Substitutions in an antibody Fv modelled against a DUF3303 domain-containing protein

The starting design was an antibody Fv that lay with its long CDR-H3 across the strands of the target, a DUF3303 domain-containing protein from a Deltaproteobacteria bacterium, while neighbouring loops met an adjoining helix. All structures and outcomes here were computed, and none rests on a binding measurement.

Target sequence: MLFHIQATHSYETCLANDPEKKKILRDALKSAEQKGVKIHNLVSSRPAHTLWMIVEAETFEAIDEMFEPIRAMTDAVINPVMALPAS

Starting design: VH: EVQLVESGGGLVQPGGSLRLSCAASGFTLSDYSIHWVRQAPGKGLEWVASIQIFIDSTSYADSVKGRFTISADTSKNTAYLQMNSLRAEDTAVYYCAREKPSPYTVFGYQLFVGFGYWGQGTLVTVSS VL: DIQMTQSPSSLSASVGDRVTITCRASQSVSSVLAWYQQKPGKAPKLLIYSASTLQSGVPSRFSGSRSGTDFTLTISSLQPEDFATYYCQQDLFLPYTFGQGTKVEIK

Predicted starting complex, target first:
């Protein structure tokens, strides 16, 4: 199944100058494929404090497990999506 | 045109070191993942290592962890496999590979599927 | 680690035969499975991705299917150029794993 993920962090969790929080985020993303989550894309907007991902997994539970280490640092919106032919 | 060219294979003694290169053309290396897959003579395919540059992640098969290091130099558009403490069982043809973009997208974002692009391979022989 | 078990290990068939190769995953890999063809001295060639989608330029006699953790590659009418070794691969979970291969020989 394909999912679109929007993850926004708050001012209290701003990652720009916090190496410890950046490492936690990076480690969570690196753990994705041990947990059966393939990350197709990752993009970010620093002004919007937001990450966007297109991911693939068998279950929502796999995505939830990947996000557990960063749940307190982000507000995530996770929607199932369908692929369309490229124009 | 997307091309991958491996180089750096050769004959090396057990315990020795060798660095393989995967020179990429027709695409920007930092936008993709690069994979090393090896094949011992007369045997099947074995995944060895991957670098996912967009999330700064490296991963290794258990058989090579601690001995092999995958890296990339984006200014040269080249990936590397540093192989240390080589053993006879590391004798293989080493391929680099890249995932294929799917003809399907999600909101215009590219999906990546199987390994659609392979180099021709470089032979590593570990022998006394 | 996810084991990919292919069967058979080898087979012999005549031109025009229907050939079926199976691949079983030790746990669910979703449809994140690819099939490759490899001829002697050559790099593998992607045939099928996402379990059932035919790669561009691959003849329509090749098809793939999924039933749970069981995956099937079918060649509807074997041709002389189909003499090769075939591999399945999952790339949902690290470590990525290939099946042990199926050698197809022409009688």
């Amino acid at each position: 199944m394909l999912f679109h993920i929007q993850a926004t962090h708050s001012y209290e969790t701003c990652l720009a100058n916090d190496p410890e929080k950046k490492k936690i985020l990076r480690d969570a993303l690196k753990s994705a494929e041990q947990k059966g989550v393939k990350i197709h894309n990752l993009v970010s907007s620093r002004p919007a404090h937001t990450l966007w991902m297109i991911v693939e997994a068998e279950t929502f539970e796999a995505i939830d497990e990947m996000f557990e280490p960063i749940r307190a640092m982000t507000d995530a919106v996770i929607n199932p999506v369908m692929a369309l032919p490229a124009s | 045109e997307v091309q991958l060219v491996e180089s750096g294979g050769g004959l090396v003694q057990p315990g020795g070191s060798l660095r393989l290169s995967c020179a990429a053309s027709g695409f920007t290396l930092s936008d993709y993942s690069i994979h090393w897959v090896r094949q011992a003579p007369g045997k099947g395919l074995e995944w060895v290592a991957s670098i996912q540059i967009f999330i700064d992640s490296t991963s290794y098969a258990d058989s090579v962890k601690g001995r092999f290091t995958i890296s990339a130099d984006t200014s040269k558009n080249t990936a590397y496999l540093q192989m240390n403490s080589l053993r006879a069982e590391d004798t293989a043809v080493y391929y680099c590979a890249r995932e294929k973009p799917s003809p399907y997208t999600v909101f215009g974002y590219q999906l990546f599927v199987g390994f659609g692009y392979w180099g021709q391979g470089t032979l590593v022989t570990v022998s006394s | 680690d996810i084991q990919m078990t292919q069967s058979p290990s080898s087979l012999s068939a005549s031109v025009g035969d229907r050939v079926t190769i199976t691949c079983r995953a030790s746990q669910s890999v979703s449809s994140v499975l690819a099939w490759y063809q490899q001829k002697p001295g050559k790099a593998p060639k992607l045939l099928i991705y996402s379990a059932s989608t035919l790669q561009s330029g691959v003849p329509s006699r090749f098809s793939g299917s999924r039933s749970g953790t069981d995956f099937t590659l079918t060649i509807s009418s074997l041709q002389p150029e189909d003499f090769a070794t075939y591999y399945c691969q999952q790339d949902l979970f690290l470590p990525y794993t290939f099946g042990q291969g199926t050698k197809v020989e022409i009688k």

HC and LC denote the binder's heavy and light chains, numbered sequentially along each chain and not by an antibody scheme. In CDR-H3, HC V106, F107, Y109 and L111 covered a largely nonpolar patch that included target L2, V43, I54 and V81, with backbone hydrogen bonds on either side. HC E99 and LC D91 formed salt bridges with target K38. CDR-H2 and CDR-L3 converged on target E33, and CDR-L1 faced target E56 and E58. Each mutant was made from, and compared with, the working design, meaning the best one up to that point.

The first mutant changed P to W at position 103 and F to Y at position 107, both in HC. The proline had shared a backbone hydrogen bond with target A86, and the phenylalanine had rested against target H4 and V81. The pair was expected to hurt binding severely. The mutant could not be placed reliably, so its contacts were unknown. Losing proline's rigidity or adding a hydroxyl beside a nonpolar surface could each have been responsible.

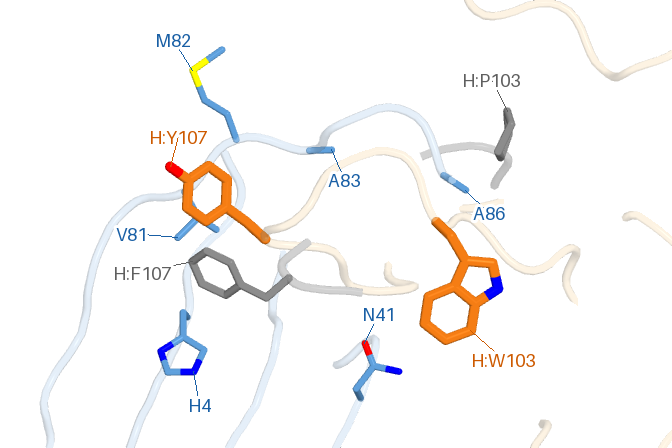
HC P to W at position 103 and F to Y at position 107, laid onto the earlier pose near target H4, V81 and A86, with old side chains gray, new ones orange and target residues blue. Here and below, any dashes link polar atoms that lie close in one sampled model; the description keeps to bonds found in a majority of the models.

Further along CDR-H3, L to P at HC position 111 was combined with F to Q at HC position 112. L111 had contacted target L2 and H40, and the backbone of F112 had hydrogen bonded to target K38 and H40. These substitutions were expected to hurt, and no dependable binding geometry emerged. Proline restricts the backbone and glutamine replaces a nonpolar ring with an amide, so either might have unsettled this stretch.

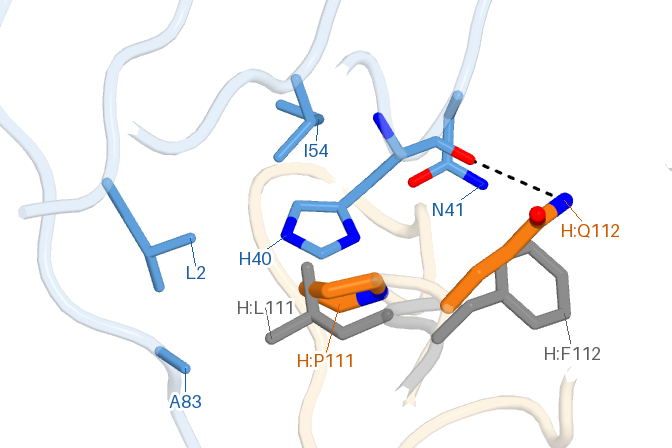
HC L to P at position 111 and F to Q at position 112, with target L2, H40 and N41.

The next mutant carried V to I at HC position 106 and Y to F at HC position 109. The valine had sat against target I54, V81 and A83, and the tyrosine against target N41, V43 and I54. Together they were expected to hurt. Both new residues kept those neighbours, and I106 also reached target L2, but HC F107 lost touch with target V81 and HC F54 with target I39. The extra methyl group may have crowded the loop, although its effect was not isolated.

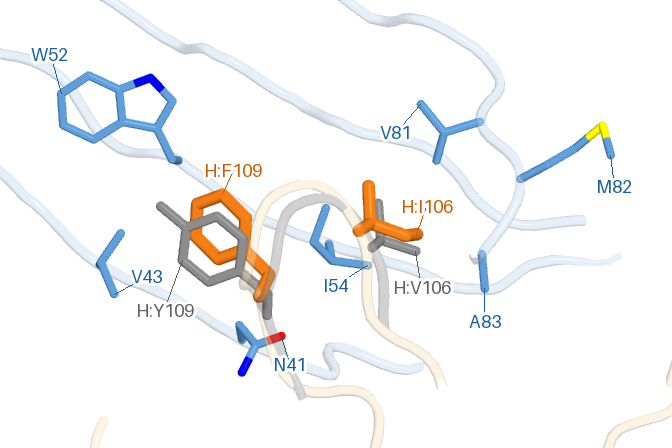
HC V to I at position 106 and Y to F at position 109, with target N41, V43, I54, V81 and A83.

Y to F at HC position 109, the site facing target N41, V43 and I54, was then paired with V to N at LC position 32, where the valine had leaned on target E56. This combination was expected to help, and it became the working design. HC F109 retained the tyrosine's contacts, while LC N32 hydrogen bonded to target E56. An amide plausibly suited that carboxylate better than a nonpolar group, though the credit could not be divided between the substitutions. Elsewhere, the backbone hydrogen bond to target K30 passed from HC D56 to HC T58, HC F54 left target I39, and LC S30 lost its hydrogen bond to target E58.

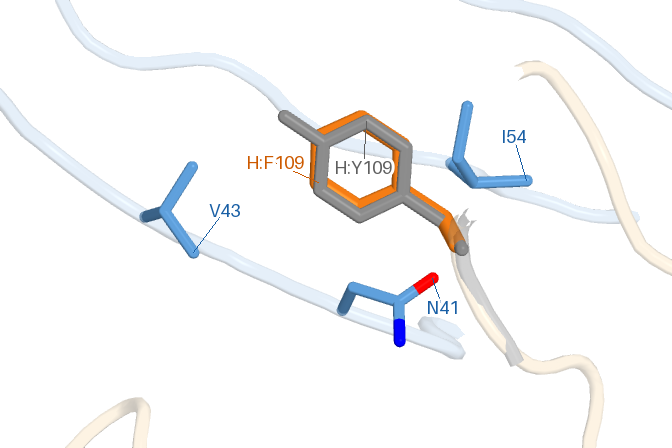
HC Y to F at position 109, with target N41, V43 and I54.

S to F at HC position 57 was tested with F to I at LC position 93. The serine had only grazed target E33, whereas the phenylalanine had lain over target K35 and G36. The mutant was expected to hurt considerably. HC F57 met target L29, K30 and E33, and LC I93 touched target Q34 and G36 but not K35. The added helix contacts were evidently not enough, perhaps because isoleucine covered the end of the helix less well than a flat ring.

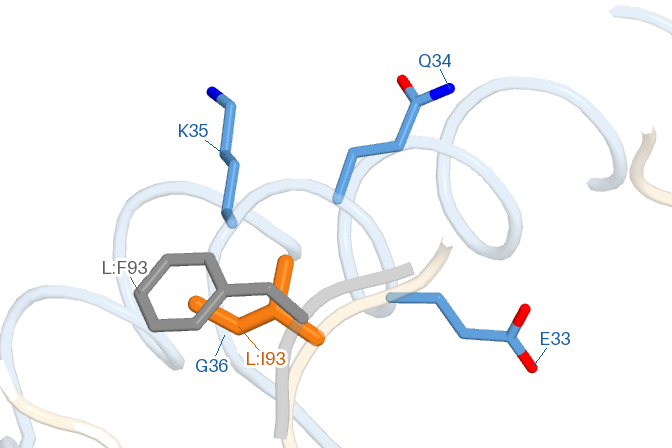
LC F to I at position 93, with target E33, Q34, K35 and G36.

Another mutant joined F to R at HC position 112 with Y to F at LC position 96. In the working design, HC F112 lay against target H40 in addition to making its backbone bonds, and LC Y96 was in marginal contact with target K38. The substitutions were expected to hurt badly, and the position of the Fv became uncertain. A positive charge near target K38 may have been unfavorable, but the lost tyrosine hydroxyl could also have mattered.

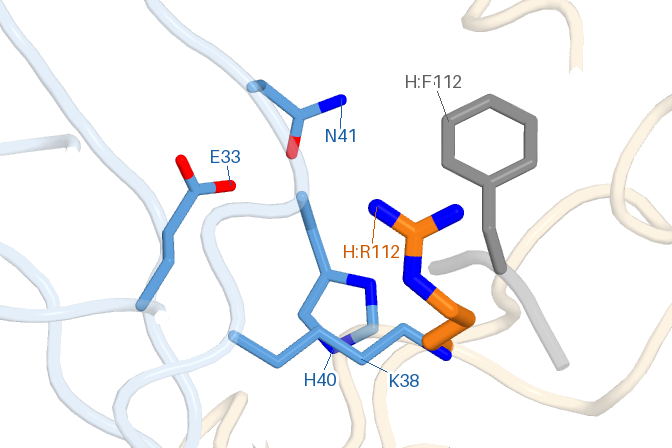
HC F to R at position 112, laid onto the earlier pose near target E33, K38, H40 and N41.

V to M at HC position 106 was made alone, replacing the side chain that nestled among target I54, V81 and A83. It was expected to hurt by a wide margin. Methionine still touched target I54 and V81 but no longer A83. Taken with the isoleucine mutant, this suggested a site that suited a compact side chain and had little use for a longer one.

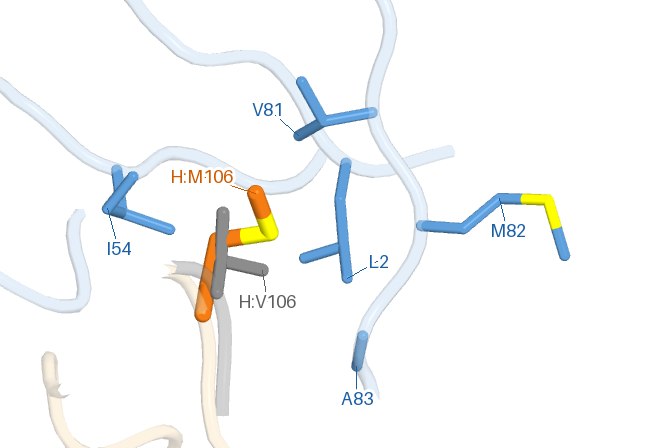
HC V to M at position 106, with target L2, I54, V81 and A83.

The following mutant introduced S to D at HC position 57, on the fringe of target E33, and F to Y at HC position 109, restoring the original residue against target N41, V43 and I54. This was expected to hurt greatly, and the complex could not be modelled with confidence. Tyrosine had been accommodated in the starting design, so repulsion between the aspartate and target E33 was a plausible, though unconfirmed, cause.

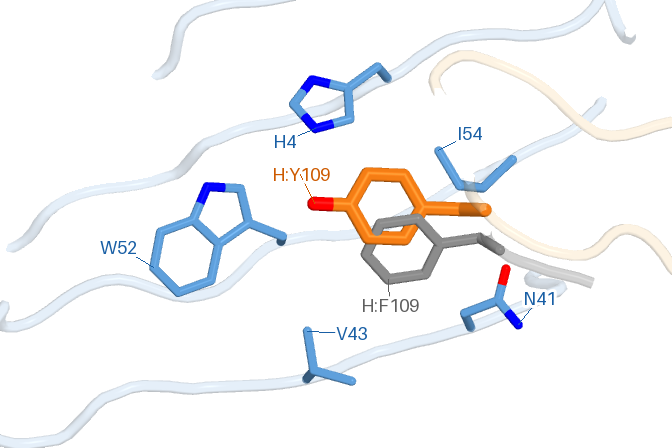
HC F to Y at position 109, laid onto the earlier pose near target N41, V43 and I54.

F to K at HC position 112 was examined by itself, at the residue that rested on target H40 and bonded through its backbone to target K38 and H40. The substitution was expected to hurt heavily. The Fv took up a different pose, in which the backbone of HC K112 bonded to target N41 instead. The ring may have helped to hold the loop in register, which would show how a side chain can matter even where the hydrogen bonds belong to the backbone.

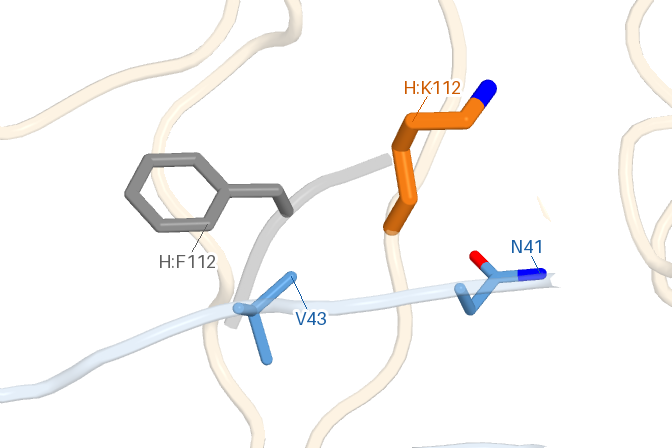
HC F to K at position 112, with the earlier binder laid onto the mutant's pose near target N41 and V43.

S to E at HC position 57 was next combined with F to I at LC position 93, altering the residues that had skirted target E33 and covered target K35 and G36, respectively. Again the pair was expected to hurt substantially. HC E57 formed a salt bridge with target R26, and LC S28 and S30 gained contacts with target E58. However, LC I93 touched only target G36, and HC T58 lost its bond to target K30. Both mutants with LC I93 had lost contact with target K35, which cast suspicion on the isoleucine, but both had also replaced HC S57.

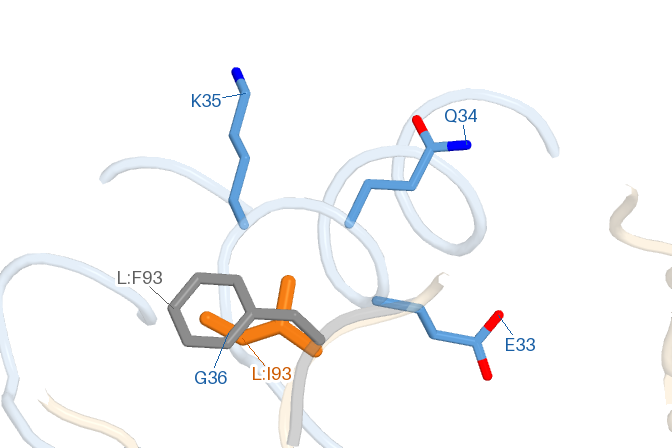
LC F to I at position 93, beside target Q34, K35 and G36.

A single substitution, L to Y at LC position 92, enlarged a side chain that had touched target G36. It was expected to hurt markedly. The tyrosine hydrogen bonded to the backbone of target G36 and E56 and lay against target K38 and E56, while LC S30 and F93 also gained contacts. Across the interface, HC F54 and I55 came away from target L42, and HC T58 lost its bond to target K30. The larger residue may have tilted the Fv, gaining local contacts at the expense of CDR-H2.

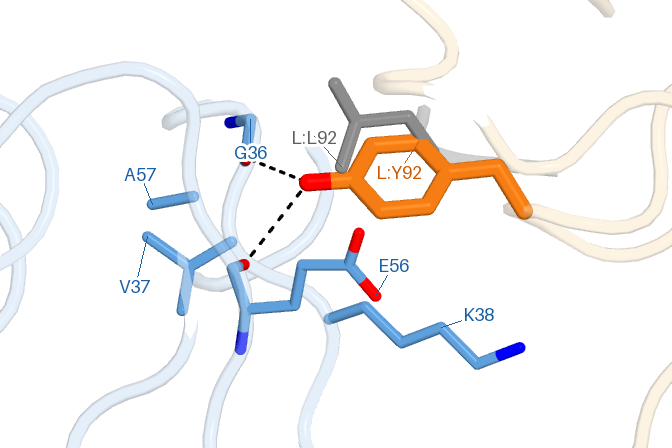
LC L to Y at position 92, with target G36, K38 and E56.

F to L at HC position 112, beside target K38 and H40, was paired with L to V at LC position 94, where leucine had pressed against target E33 and shared a backbone hydrogen bond with it. These were expected to hurt a great deal. LC V94 preserved the leucine's contacts, but HC L112 kept only the backbone bond to target H40, and HC E99 lost its salt bridge with target K38. New contacts from HC D56 and S57 to target K30 and from LC Y96 to target E33 came with the loss of the HC T58 bond. Nonpolar character alone seemed unable to replace the ring, although the valine may have contributed.

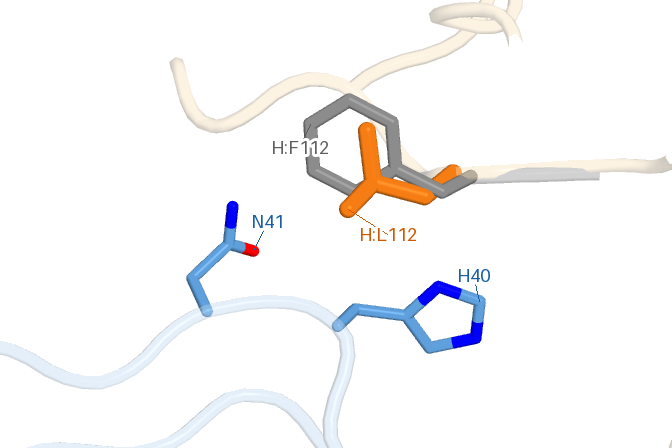
HC F to L at position 112, with target H40 and N41.

Q to K at HC position 52 altered a CDR-H2 residue that, in the working design, only brushed target E33 and I39. This substitution was expected to help, and it was carried forward. The lysine formed a salt bridge with target E33 and a hydrogen bond to the backbone of target I39. Its long side chain and positive tip probably let it serve a carboxylate and a backbone carbonyl at once.

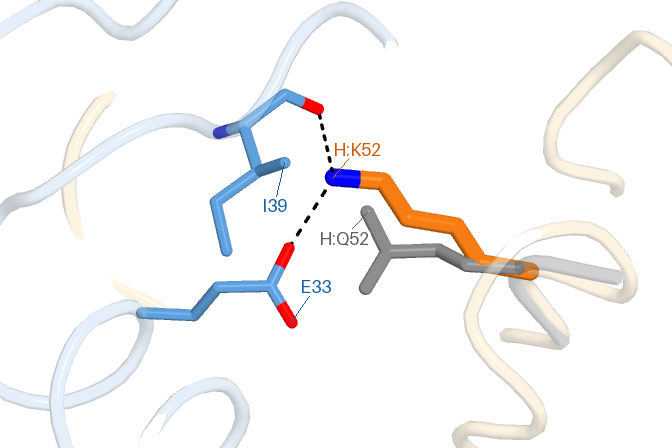
HC Q to K at position 52, with target E33 and I39.

T to G at HC position 105 removed a side chain that had touched target A86, at a residue whose backbone paired with that of target L84. The change was expected to hurt sharply, and it left no trustworthy placement of the Fv. Threonine favors an extended backbone, and the flexibility of glycine may have loosened this pairing.

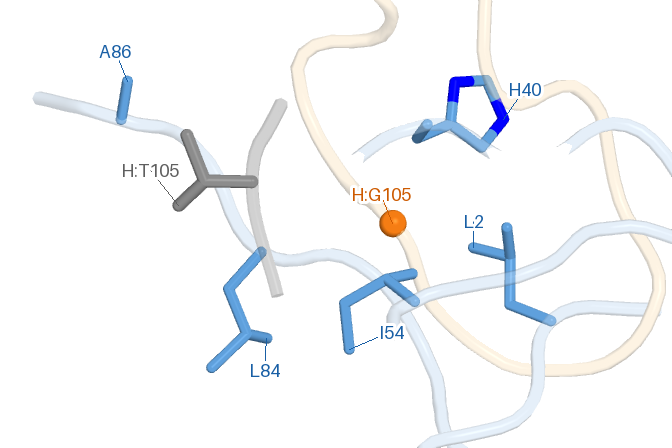
HC T to G at position 105, laid onto the earlier pose near target L84 and A86.

S to R at HC position 59 was made together with L to I at HC position 111. The serine had just reached target K30, and the leucine had lain against target L2 and H40. The mutant was expected to hurt. HC R59 contacted target K30 and Q34, HC I111 kept the leucine's neighbours, and HC T58 lost its bond to target K30. Placing arginine beside a lysine may have been unfavorable, but the shape of isoleucine could not be excluded as a cause.

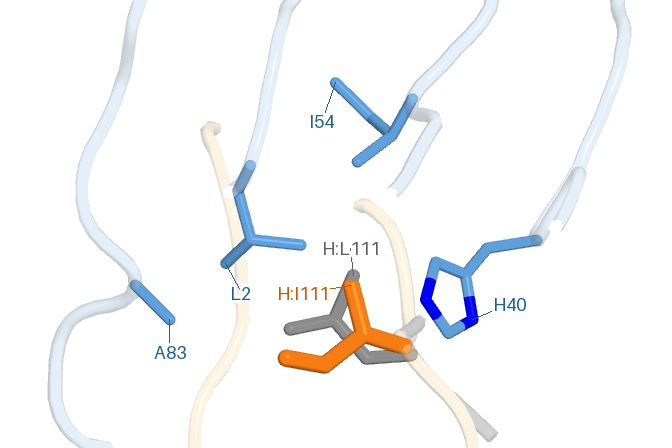
HC L to I at position 111, with target L2, H40, I54 and A83.

The best design overall carried Q to K at HC position 52, Y to F at HC position 109 and V to N at LC position 32. Together these were expected to help greatly relative to the start, and the interface was predicted with confidence.

Final design: VH: EVQLVESGGGLVQPGGSLRLSCAASGFTLSDYSIHWVRQAPGKGLEWVASIKIFIDSTSYADSVKGRFTISADTSKNTAYLQMNSLRAEDTAVYYCAREKPSPYTVFGFQLFVGFGYWGQGTLVTVSS VL: DIQMTQSPSSLSASVGDRVTITCRASQSVSSNLAWYQQKPGKAPKLLIYSASTLQSGVPSRFSGSRSGTDFTLTISSLQPEDFATYYCQQDLFLPYTFGQGTKVEIK

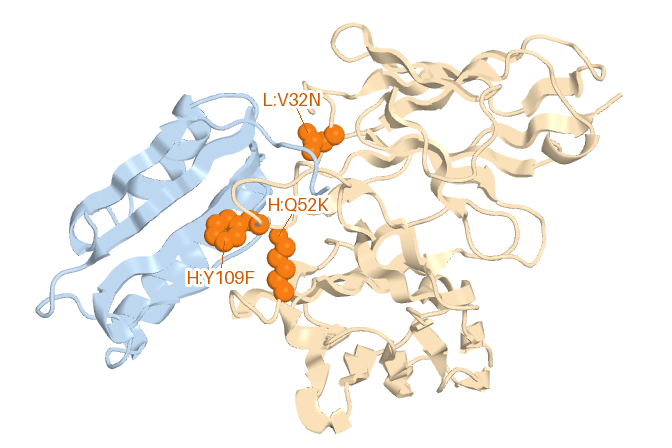
The whole final complex, with the target pale blue, the binder pale orange and the side chains that differ from the start as orange spheres.

For this target, the predictions favored a CDR-H3 that covered the strands with closely fitting nonpolar side chains: a compact valine at HC 106, phenylalanines at HC 107, 109 and 112, and leucine at HC 111. They also favored keeping HC P103 and T105, whose backbones paired with target A86 and L84. Around this core, they favored complementary polar groups, most clearly lysine at HC 52 for target E33, along with asparagine at LC 32 for target E56 and the retained HC E99 and LC D91 for target K38. HC F54 and I55 against target L42, and LC L92 and F93 over target G36, completed the modelled interface.

The clearest things to avoid were methionine at HC 106, lysine at HC 112, glycine at HC 105 and tyrosine at LC 92. Bulky or acidic residues at HC 57 and isoleucine at LC 93 also fared poorly, though only in combinations. Added contacts did not by themselves improve predicted binding, and they often came with losses elsewhere in the interface.